The starting design is an 86-residue helical minibinder that lies against its target, the head-to-tail stopper, mainly through its first helix, with a small contribution from the fourth. Each effect described here rests on how a structure prediction rates the interface, so structures and outcomes alike are computed, not measured.

Target sequence: MPDIYDRAKATVARNLAPRSRGGKGLELILRRTTEGEYDPETSGSTGGATIDYEGSGFRESYALKDIDGTLIKHGDFKIMISPVLLNGDDMPRPTTQDIVLFDGETYTINSVDPMDYAGLAVGFYVQARK

Starting design: PSKSDADHFYIQILAASLKYQGDANAPGASEAEKERAASILIDDMRAISEKYGFAEYFDELVRILNENRDDAKFPVMDAVERIVNQ

Along helix 1, the binder's I11, L14, A15 and L18 meet a largely nonpolar surface that includes target V12, L16, F58, M80 and V122. Toward the start of the helix, binder D7 and Q12 make polar contacts with charged target residues. This design is the first lead, and each variant is built on and compared with the current lead.

The first variant combines I11S and F74V. Binder I11 rests against target N15, L16, K24 and F58, while F74, on helix 4, touches target A8. Predicted affinity falls sharply, and the binder can no longer be placed with confidence. Serine probably leaves a nonpolar patch uncovered, although either swap could be responsible.

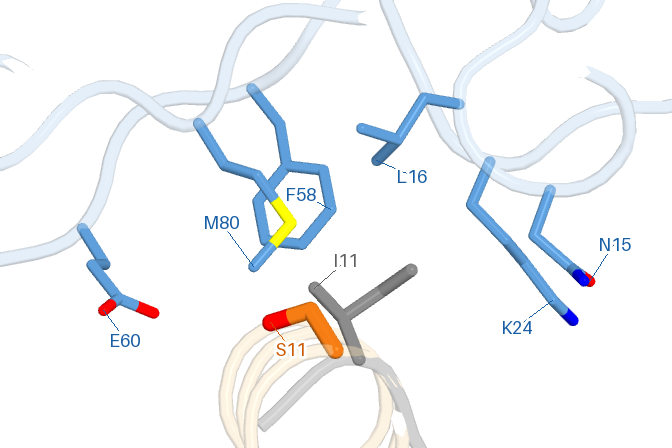
I11S beside target N15, L16, K24, F58, E60 and M80, with the old side chain gray, the new one orange and target residues blue. Throughout, dashed lines are the polar contacts of just the one model drawn; the text goes by what most predictions agree on, which may be fewer bonds.

Next, L18K comes with K73N. Binder L18 sits among target A8, V12 and V122, whereas K73, on helix 4, only grazes target R7. The calculation strongly disfavors the pair and yields no reliable bound arrangement. A charge among nonpolar side chains is a likely cause, but this variant cannot separate the swaps.

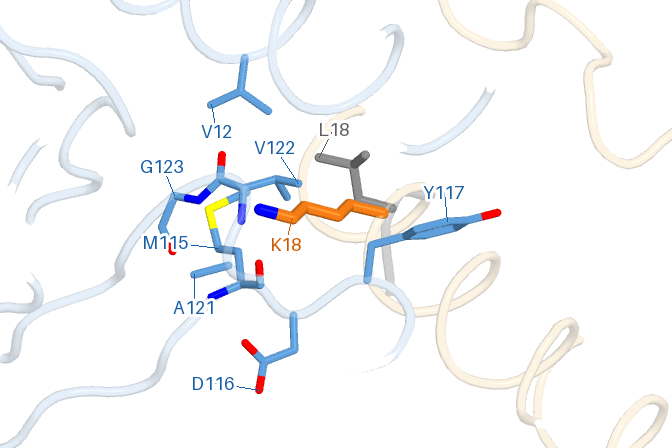
An overlay of L18K with target V12, M115, D116, Y117, A121, V122 and G123.

Y10W and Q21G both alter helix 1, where Y10 lies against target N15 and K24, and Q21 against target Y117. This variant is predicted to bind more weakly. W10 keeps both neighbors and adds a hydrogen bond to target N15, while G21 has no lasting contact. The bulkier ring, the lost contact or glycine's low helix propensity may outweigh the new bond.

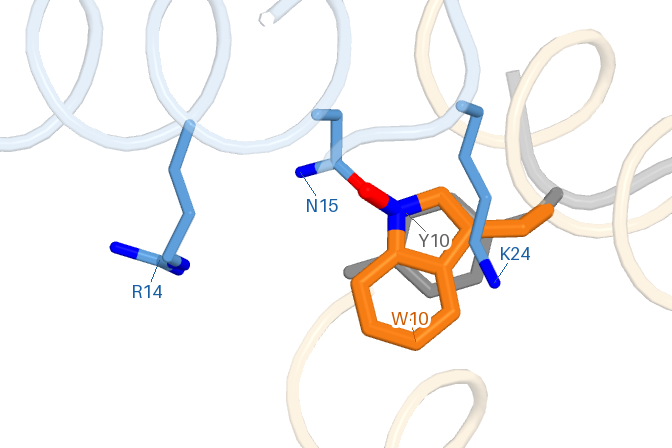
Y10W with target R14, N15 and K24.

H8Q replaces a helix 1 histidine that touches target F58 and E60 and hydrogen bonds to the backbone of target R59. The swap is computed to be unfavorable. Glutamine keeps all these contacts, so they do not explain the loss.

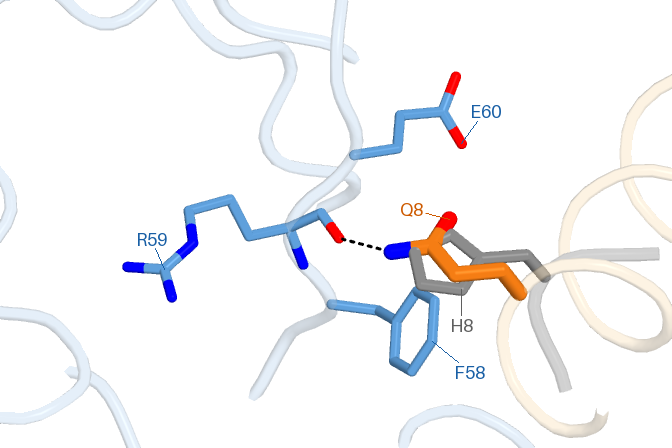
H8Q with target F58, R59 and E60.

L18K now appears alone, replacing the leucine that meets target A8, V12 and V122. Predicted binding is greatly reduced, with no trustworthy placement of the binder. The lysine thus does harm without K73N, probably because burying its charge strips away water and offers no partner in return.

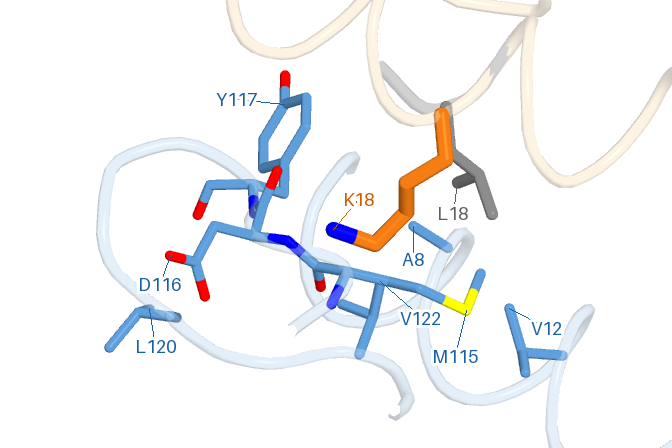
An overlay of L18K with target A8, V12, M115, D116, Y117, L120 and V122.

Y10T puts a small polar residue in place of the ring beside target N15 and K24. Predicted affinity rises sharply, and this variant becomes the current lead. T10 touches only target K24. Elsewhere, binder H8 gains a hydrogen bond to target E60, L18 trades target A8 for M115, and M77 reaches target T11. Removing bulk may let both helices settle more comfortably.

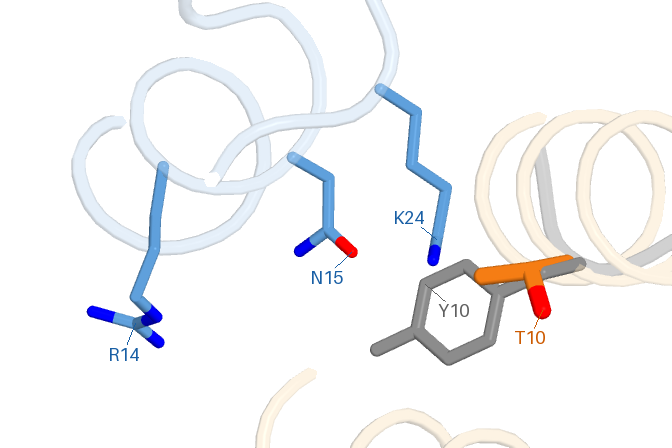
Y10T with target R14, N15 and K24.

T10K changes that same threonine, which leans on target K24. The result is computed to be highly unfavorable, and the binding mode becomes uncertain. Repulsion from target K24 is a plausible reason. Taken together, the residues tried here suggest a preference for something small and uncharged.

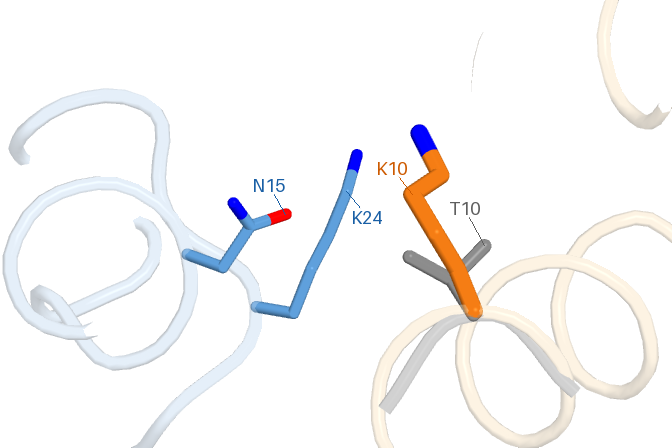
T10K with target N15 and K24.

Q12A is paired with N85E. Binder Q12 lies against target E60 and hydrogen bonds to it, while N85, on helix 4, just brushes target N15 and K24. Predicted binding is reduced. A12 hardly reaches target E60, E85 has no stable partner, and binder H8 also loses its hydrogen bond to E60. Losing both bonds to this carboxylate is a likely cost, though N85E may contribute.

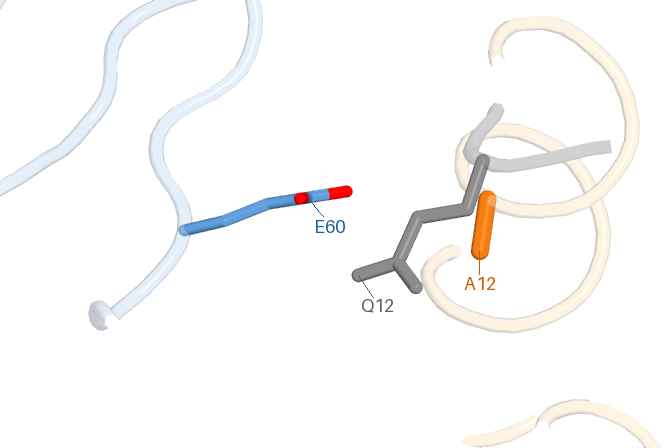
Q12A with target E60.

A15G and Q21L come next. Binder A15 contacts target M80 and Y125, and Q21 now only skims target I4 and Y117. The pair is favored by the calculation, and both swaps join the current lead. G15 keeps only faint contact with its neighbors, while L21 packs against target I4. Binder I11 also gains target M80, and F74 meets target A8. Added nonpolar contact may explain the gain, but neither swap can be credited alone.

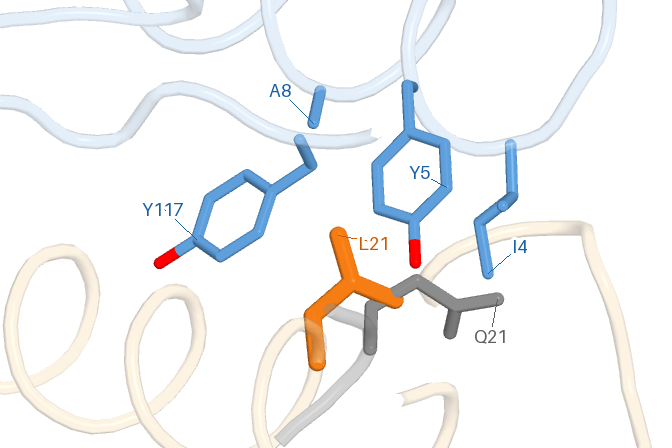
Q21L with target I4, Y5, A8 and Y117.

L14K and L21N replace two helix 1 leucines that touch target V12 and I4, respectively. This variant is predicted to bind far more weakly. The binder takes a different pose, with K14 against target Y117 and N21 without a steady contact. Making two nonpolar contacts polar at once probably undermines the earlier arrangement.

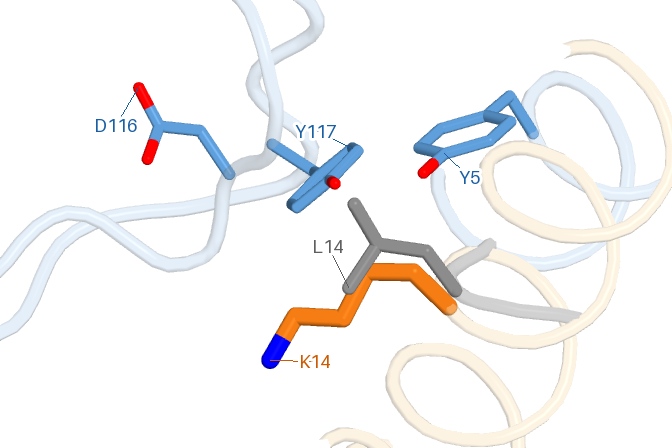
An overlay of L14K with target Y5, D116 and Y117.

D7S removes a helix 1 carboxylate that forms salt bridges with target R19 and K24 and sits beside target F58. Predicted affinity falls. Serine hydrogen bonds to target N15 and still touches K24, but the binder shifts, and its T10 and I11 lose contact with that lysine. The salt bridges appear to hold this end of the helix in register.

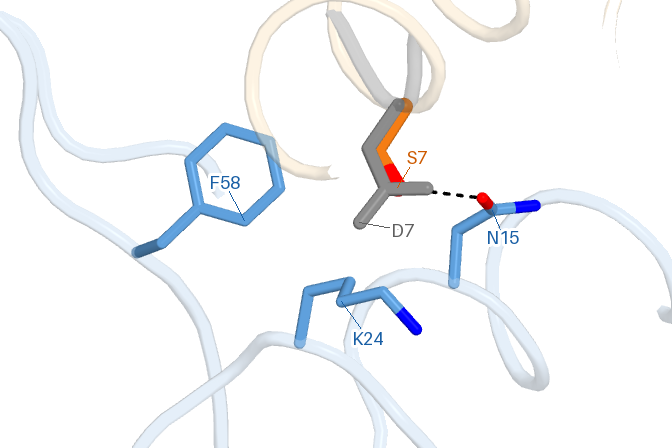
An overlay of D7S with target N15, K24 and F58.

F54Y is combined with K73F. Binder F54, on helix 3, has no consistent contact with the target, and K73 scarcely reaches target R7. The variant is predicted to bind more tightly, and both swaps are carried forward. Y54 stays out of the interface, whereas F73 rests on target A8 and T11. Binder L14 also gains target M80, and F74 gains target I4. A ring covering small side chains on the target helix is a plausible explanation, although an indirect effect of F54Y cannot be excluded.

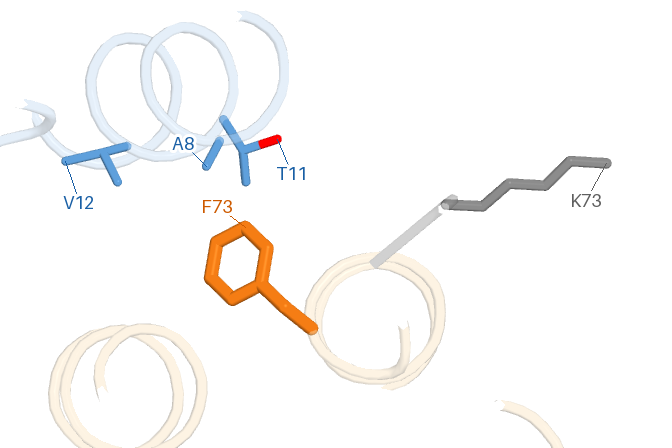
An overlay of K73F with target A8, T11 and V12.

G15N and F73W enlarge two binder residues: the glycine lying lightly against target M80 and Y125, and the phenylalanine on target A8 and T11. The calculation disfavors the combination. The asparagine contacts both neighbors and hydrogen bonds to target Y125, W73 keeps the old partners, and binder D71 gains a salt bridge with target R7. These contacts leave the decline unexplained.

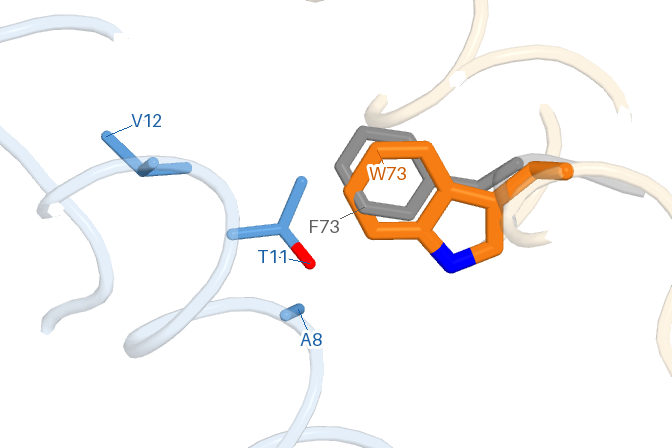
F73W with target A8, T11 and V12.

F73L exchanges the ring on target A8 and T11 for a branched aliphatic side chain. Predicted binding is essentially unchanged, and the current lead keeps F73. Leucine retains the contact with target A8, which suggests that a nonpolar residue here need not be aromatic.

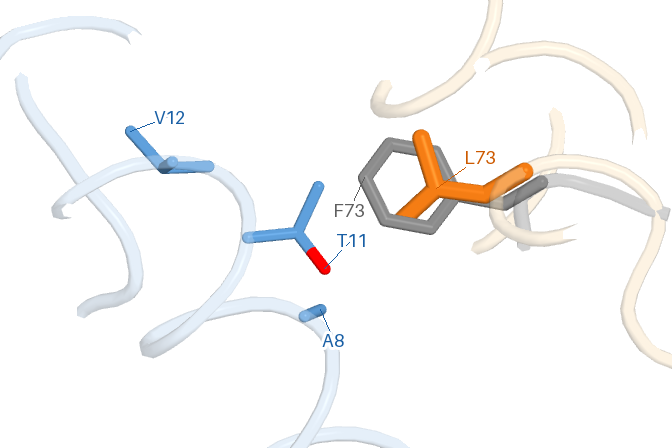
F73L with target A8, T11 and V12.

G15I comes with M77T. Binder G15 is in marginal contact with target M80 and Y125, and M77, on helix 4, lies on target T11. Predicted affinity stays about level, so neither swap is kept. I15 packs against both neighbors, but T77 nearly lets go of target T11, and binder L14 and L18 lose target M80 and V12, respectively. Gains and losses may cancel.

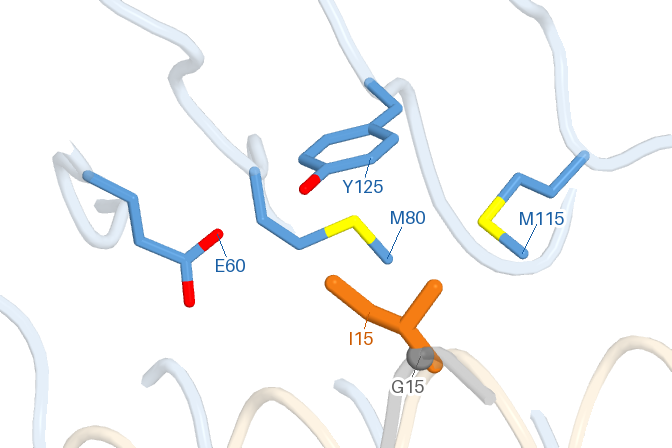
G15I with target E60, M80, M115 and Y125.

G15D puts a charge at the same lightly engaged position near target M80 and Y125. The swap is computed to be roughly neutral, and the glycine stays. D15 touches target Y125, and binder L18 loses target V12. On helix 4, D78 gains a salt bridge with target R14 and E81 a hydrogen bond to target N15. Small adjustments across the interface may be what accommodates the aspartate.

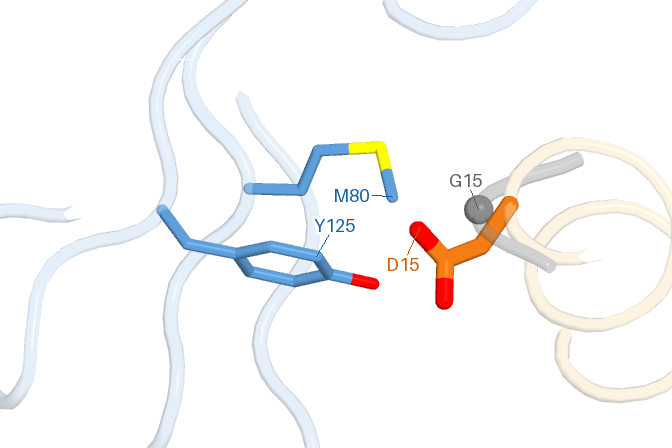
G15D with target M80 and Y125.

The best design overall carries Y10T, A15G, Q21L, F54Y and K73F. It is predicted to bind far more tightly than the start, and its interface is modelled with confidence.

Final design: PSKSDADHFTIQILGASLKYLGDANAPGASEAEKERAASILIDDMRAISEKYGYAEYFDELVRILNENRDDAFFPVMDAVERIVNQ

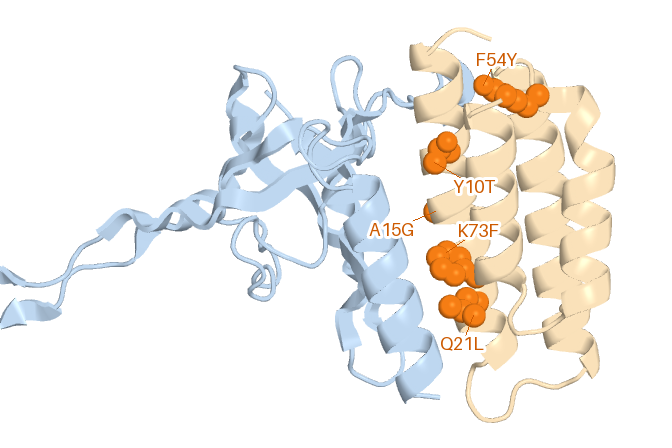
The final complex, with the target pale blue, the binder pale orange and side chains that differ from the start as orange spheres.

Against this target, the predictions favor a nonpolar stripe on helix 1: I11 against target F58 and K24, L14 against target V12 and M80, and L18 among target V12, M115, Y117 and V122. Binder L21 extends the stripe toward target I4 and Y5. Helix 4 adds a second nonpolar surface, with positions 73, 74 and 77 covering target I4, R7, A8 and T11, and phenylalanine or leucine serving about equally at 73.

At the polar end, the calculation prefers aspartate at binder position 7 to pair with target R19 and K24, histidine over glutamine at 8, a small neutral threonine at 10, and probably a hydrogen bond donor at 12 for target E60. Position 15 appears fairly tolerant. The clearest things to avoid for predicted affinity are lysine at 10 or 18 and loss of the charge at 7. Polar replacements at 11, 14 and 21 also look unfavorable, though that evidence comes from paired swaps.